# A minibinder against a cyanobacterial CheW-like domain

The target is a CheW-like domain-containing protein from Cyanophyceae, possibly a single domain of it: MTANTTFSRLQQLLPELFQPVAVSGDRYLRFQLTPNLPALLSMERVQEALLVPASSISLLPNMPDFTIGMMNSRDRVFCVVDLAQLLGVAPPMMNQREYQVIVVHLPDWAIASSGGMGKLLGLAVSRVRGIARLSVEQLQSIVGEFPDSLTPYLKGCVFEGKERFLVMDTNAIVTSPLLSVNPAAKSTE

The starting design is a 67-residue minibinder: MKIILEPVKNKNGDKYVYLELYYKKGDKETKKRFEAFLESLPGFDFASLRNDKEDGYDIYRLLIKND

The site combined a greasy patch on the target's N-terminal helices, including Phe7, Leu10, Leu13, Leu14 and Leu17, with strands carrying Glu48 to Leu51 and Arg127 to Arg133. The binder laid its first two strands, its helix and the following loop over the patch, while its third strand paired with the target backbone.

All structures and changes in binding described here were computed, and none was checked by experiment. Each mutation was made in the binder and judged against the baseline, the best design up to that point.

## Trial 1: Ser48Tyr

Ser48Tyr ranked far lower than the starting design. The serine, on the binder's third strand, had rested against target Leu50, but with tyrosine the complex could not be modelled reliably. A large ring may be hard to accommodate where the two backbones pair.

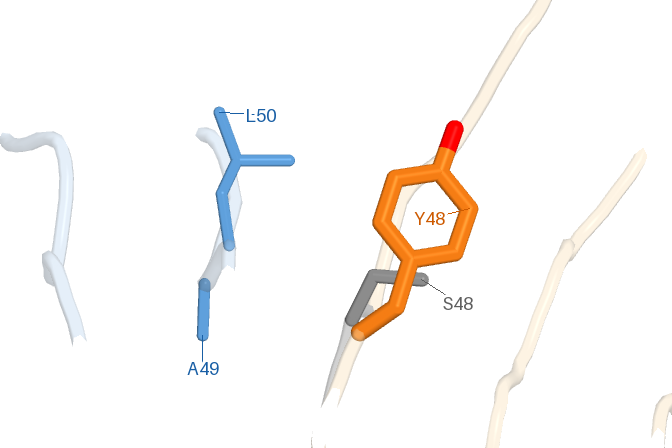
Ser48Tyr beside target Ala49 and Leu50, with the old side chain in gray, the new one in orange and target residues in blue. The close-ups each come from a single predicted structure, whose polar contacts are dashed; a bond that most other predictions lack is treated as absent in the text.

## Trial 2: Arg33Lys

Arg33Lys scored below the baseline. This helix residue had only grazed target Leu17, Phe18, Gln19 and Val21, and lysine kept just the light contacts with Leu17 and Gln19. Binder Glu35 lost its salt bridge to target Arg27, and binder Leu38 left target Ile131, although binder Glu39 now leaned on Arg27. Since the charge was conserved, arginine's shape may help seat the helix.

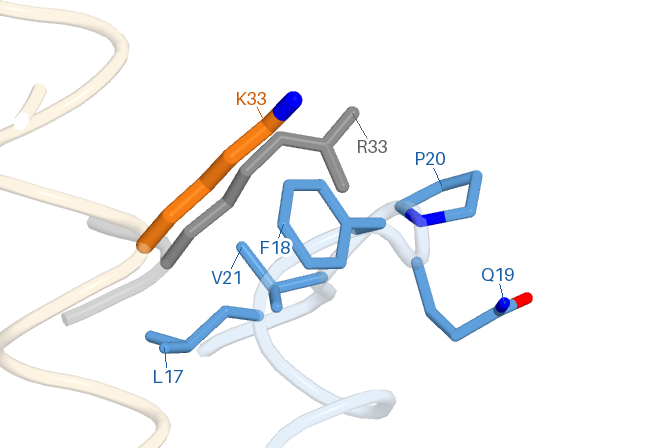
Arg33Lys beside the target segment from Leu17 to Val21.

## Trial 3: Pro42Phe

Pro42Phe was predicted to be tolerated, ranking about level with the baseline, which was retained. In the loop after the helix, proline had brushed target Arg30 and Arg129, and phenylalanine brushed only Arg30. Hydrogen bonding to target Thr6 passed from the backbone of binder Lys65 to binder Asn66. The ring apparently found little to bury itself against.

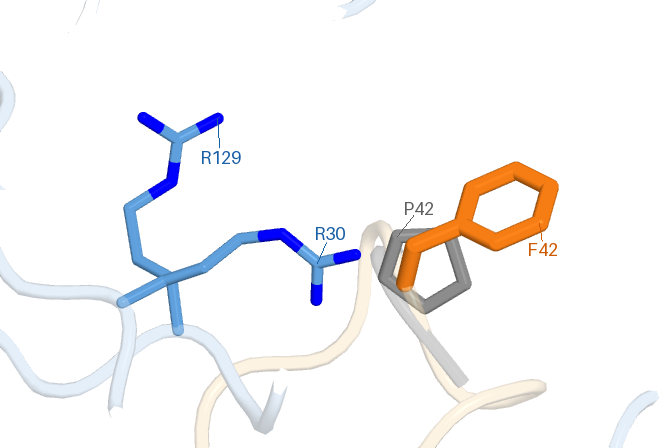
Pro42Phe with target Arg30 and Arg129.

## Trial 4: Asp45Met

Asp45Met was predicted to be severely damaging. The aspartate, in the loop leading into the third strand, had formed a salt bridge with target Arg127, and the mutant gave no trustworthy docked structure. Methionine cannot pair with that charge, which plausibly explains the loss.

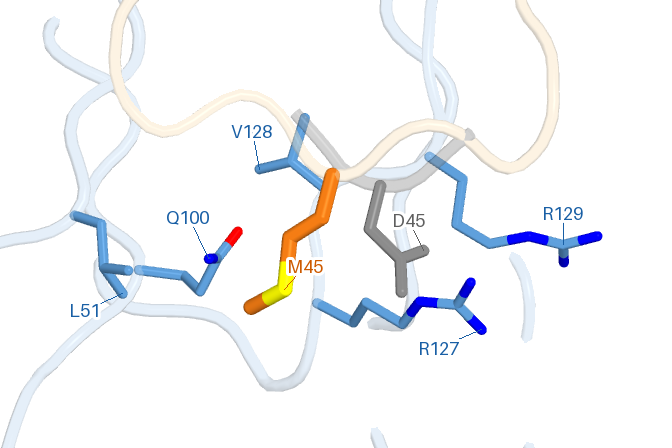
Asp45Met with target Leu51, Gln100 and Arg127 to Arg129.

## Trial 5: Glu39Arg

Glu39Arg scored far below the baseline. From the binder's helix, the glutamate had lain against target Ile131 and Arg133 and made a salt bridge to the latter. With arginine, the binder's placement became uncertain. Reversing the charge presumably turned an attraction into a repulsion.

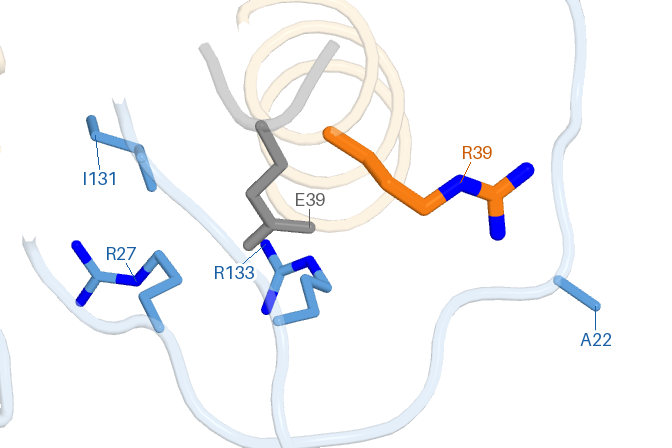
Glu39Arg with target Arg27, Ile131 and Arg133.

## Trial 6: Glu39Tyr

Glu39Tyr underperformed in silico, though less severely than arginine. The tyrosine lay against target Ala132 and Arg133, giving up the salt bridge and the contact with Ile131. Elsewhere, binder Asn66 gained a hydrogen bond to target Thr6, while binder Asp14 came close to the like-charged target Glu98. Packing by the ring seems to have been only a partial substitute for the ion pair.

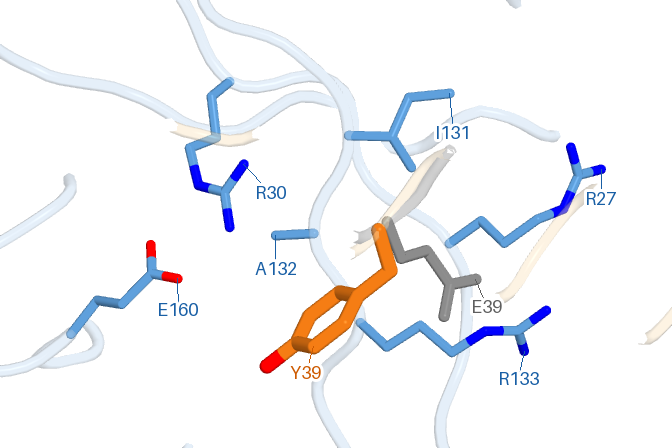
Glu39Tyr with target Arg27 and Ile131 to Arg133.

## Trial 7: Arg33Phe

With Arg33Phe, the design ranked far lower and had no dependable binding mode. Arginine's light contacts around target Leu17 to Val21 do not account for so large an effect. Together with the lysine result, it suggests that neither charge nor bulk alone could replace arginine at this helix position.

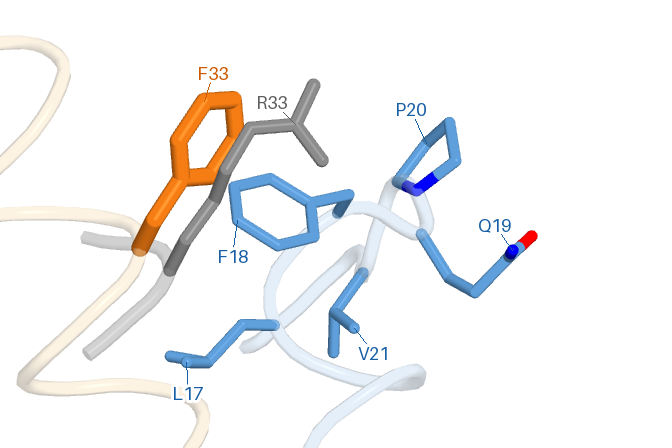
Arg33Phe next to target Leu17, Phe18, Gln19, Pro20 and Val21.

## Trial 8: Leu49Pro

Leu49Pro was predicted to bind much more weakly. This third-strand leucine had hydrogen bonded, backbone to backbone, with target Ala49 and set its side chain against target Ile131. No convincing complex emerged with proline, which lacks an amide hydrogen and fits poorly in a strand. It probably disrupted both the pairing and the hydrophobic contact.

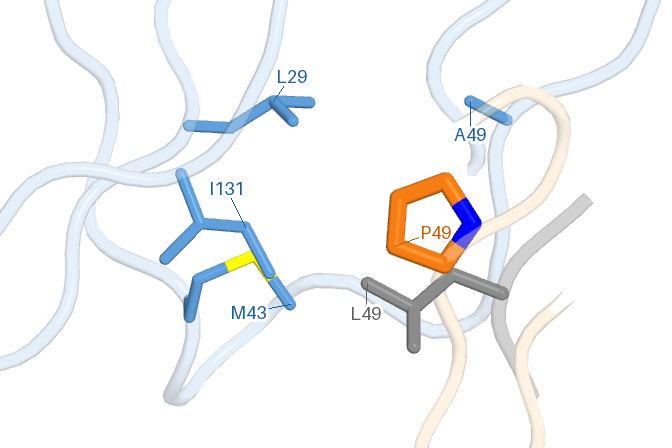
Leu49Pro with target Leu29, Met43, Ala49 and Ile131.

## Trial 9: Lys65Arg

Lys65Arg outperformed the starting design in silico and became the baseline. At the end of the fourth strand, lysine had contributed a backbone hydrogen bond to target Thr6. Arginine instead hydrogen bonded to target Gln100, despite approaching the positive charge of target Arg127.

Binder Glu39 also gained contact with target Arg27 and binder Asp45 with target Arg129. Binder Phe46 switched its backbone partner from target Val128 to Arg129, and binder Ala47 stopped packing against target Leu51. The longer reach of the guanidinium toward Gln100 is a likely source of the gain, though these shifts may have contributed.

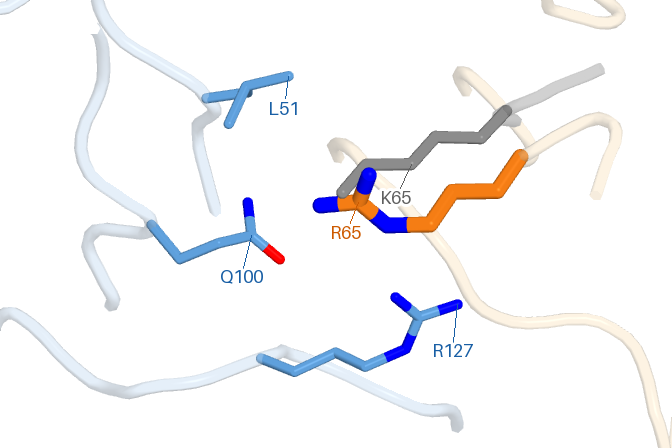
Lys65Arg with target Leu51, Gln100 and Arg127.

## Trial 10: Ser48Tyr

On the Arg65 baseline, Ser48Tyr again ranked far lower. This time the contacts could be read: serine had only skimmed target Ala49 to Leu51, whereas tyrosine pressed against Leu50. Some packing appeared elsewhere too, but binder Ala47 lost its backbone hydrogen bonds to target Leu51 and Gln100, and binder Leu49 came off target Ile131. The ring seems to have gained its contact at the expense of the strand pairing.

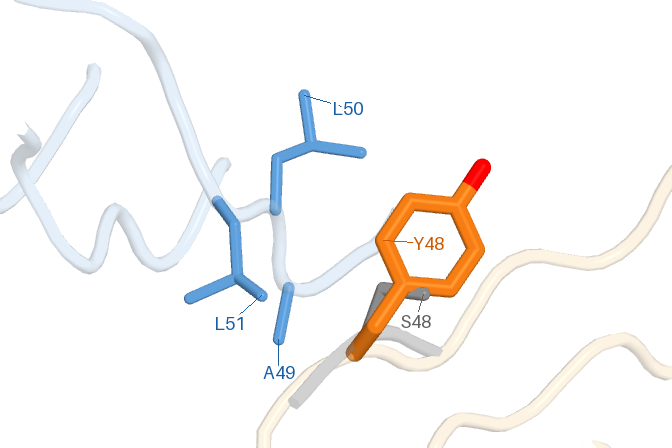
Ser48Tyr with target Ala49, Leu50 and Leu51.

## Trial 11: Glu39Trp

Glu39Trp was predicted to be highly damaging. In this baseline the glutamate touched target Arg27, Ile131 and Arg133, still with its salt bridge to Arg133. Tryptophan left the binder without a well-defined position, perhaps because it removed the charge while adding considerable bulk.

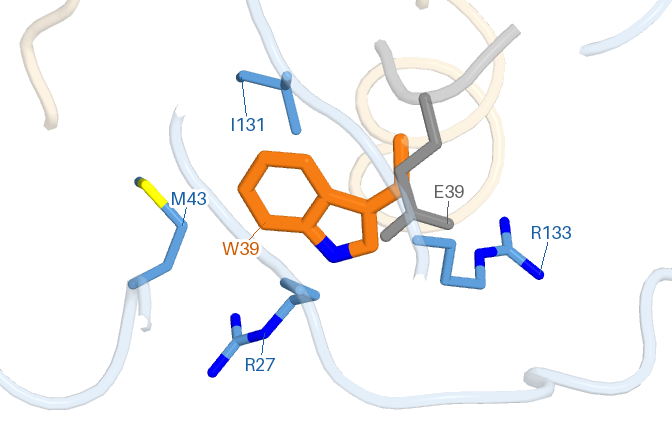
Glu39Trp with target Arg27, Met43, Ile131 and Arg133.

## Trial 12: Arg50Phe

Arg50Phe underperformed badly in silico. On the third strand, the arginine had formed a salt bridge with target Glu48 and lain along target Leu50, although it was also near target Arg74. The mutant could not be docked with confidence. The bridge to Glu48 was apparently worth more than any relief from the neighbouring positive charge.

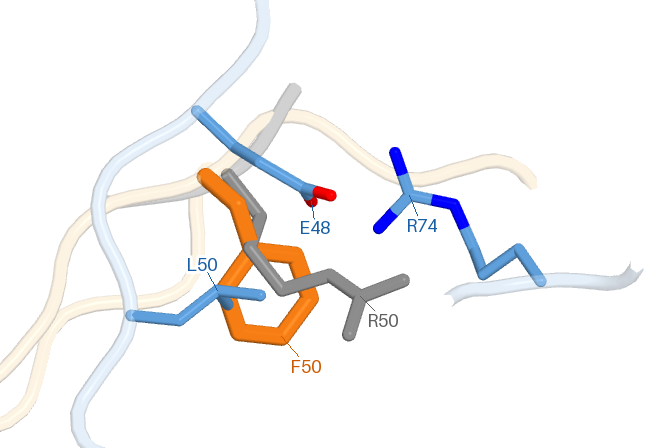
Arg50Phe with target Glu48, Leu50 and Arg74.

## Trial 13: Glu39Gln

Glu39Gln scored far below the baseline and yielded no reliable complex. Glutamine has nearly the shape of glutamate but no charge to offer target Arg133 or the nearby Arg27. This was the clearest indication that the negative charge itself mattered, although it leaves unexplained why tyrosine, also neutral, had suffered less.

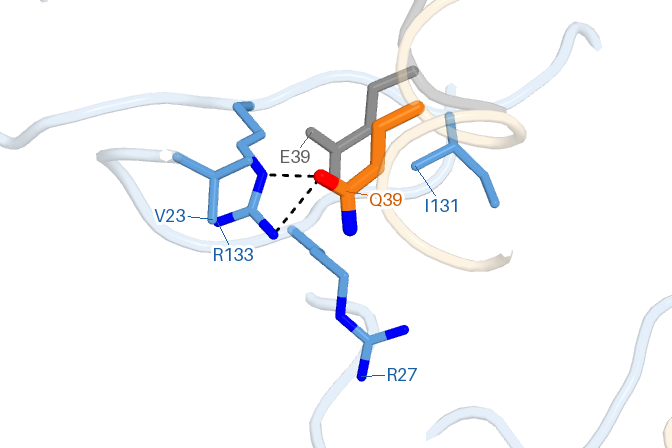
Glu39Gln with target Val23, Arg27, Ile131 and Arg133.

## Trial 14: Asn66Ser

Asn66Ser was predicted to bind more weakly. Near the binder's C-terminus, asparagine had hydrogen bonded to both the backbone and the side chain of target Thr6, whereas serine merely rested against it. Binder Asp45 also lost its packing against target Arg127, and binder Ala47 its backbone bond to target Leu51. Serine was probably too short to take over the amide's bonds.

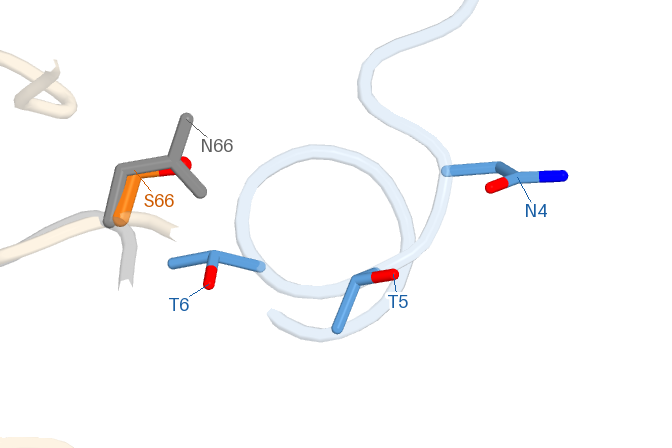
Asn66Ser with target Asn4, Thr5 and Thr6.

## Trial 15: Pro42Asp

Pro42Asp ranked higher and was carried forward with Arg65 as the new baseline. The loop proline had made no persistent contact, and aspartate came only lightly against target Arg9 and Arg30. Binder Phe46 returned its backbone bond from target Arg129 to Val128 and packed against that valine. Meanwhile, binder Asp45 lost contact with Arg129, and binder Asp67 lost a salt bridge to target Arg127.

As phenylalanine had made little difference here, removing proline was probably not enough. A negative charge near the target's arginines may have helped, even without a salt bridge of its own.

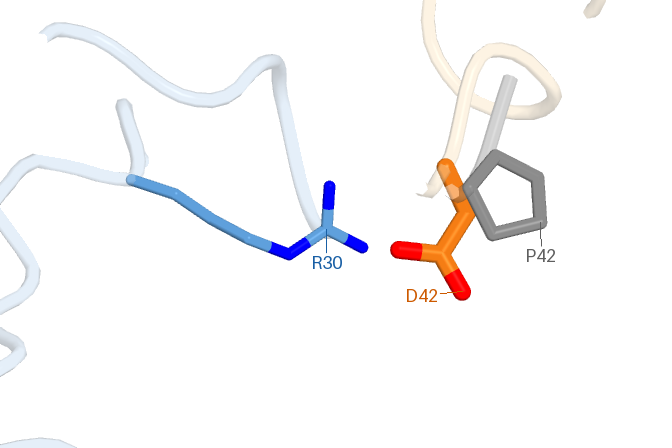
Pro42Asp with target Arg30.

## Trial 16: Glu39Arg

Repeated on the baseline carrying Asp42 and Arg65, Glu39Arg was once more predicted to bind far more weakly. The glutamate had again touched target Ile131 and paired with Arg133, and arginine again gave no credible pose. The accepted mutations did not offset the likely repulsion.

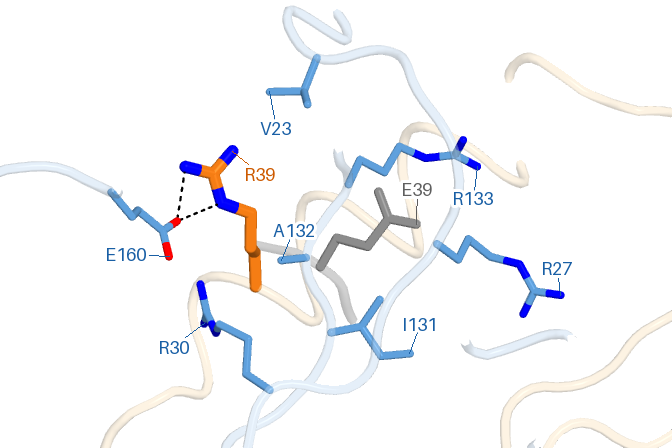
Glu39Arg with target Arg27, Arg30, Ile131 and Arg133.

## The resulting design

The best design was Pro42Asp+Lys65Arg, which ranked far higher than the start and had a confidently predicted interface.

Its sequence is: MKIILEPVKNKNGDKYVYLELYYKKGDKETKKRFEAFLESLDGFDFASLRNDKEDGYDIYRLLIRND

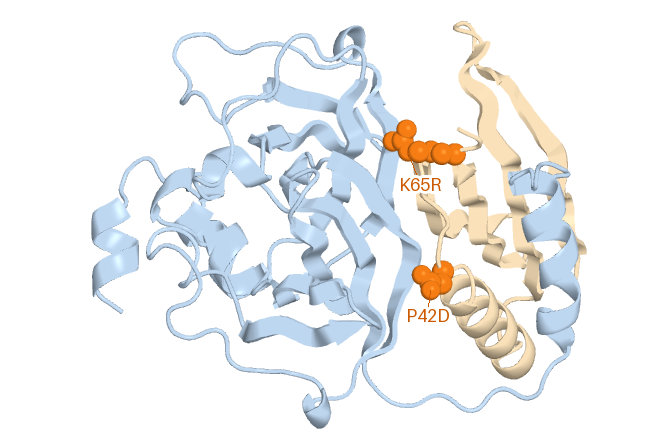
The whole final complex, with the target in pale blue, the binder in pale orange and the side chains of Pro42Asp+Lys65Arg as orange spheres.

## What this target wants

The predictions favor a hydrophobic centre with well-matched charges around it. Binder Ile3, Leu5, Val17, Phe34, Phe37, Leu41, Phe44 and Ile64 covered the target's N-terminal helical patch, though none was tested by mutation. Binder Phe46, Ala47 and Leu49 supplied backbone bonds to the target's strands, and that stretch appears to need a small residue at 48 and a hydrophobic, strand-compatible one at 49.

At the rim, the models prefer binder Glu39 facing target Arg133, Asp45 facing target Arg127, and Arg50 facing target Glu48, with a further acid at binder position 42 near the target's arginines. They also favor binder Arg65 reaching target Gln100, Asn66 bonding to target Thr6, and Arg33, which in the final model hydrogen bonded to the backbone of target Gln19.

The predictions argue against neutralizing or reversing the charges at binder positions 39, 45 and 50, placing proline or extra bulk in the pairing strand, and assuming that a similar side chain will serve at 33 or 66. No aromatic substitution tried improved on its baseline.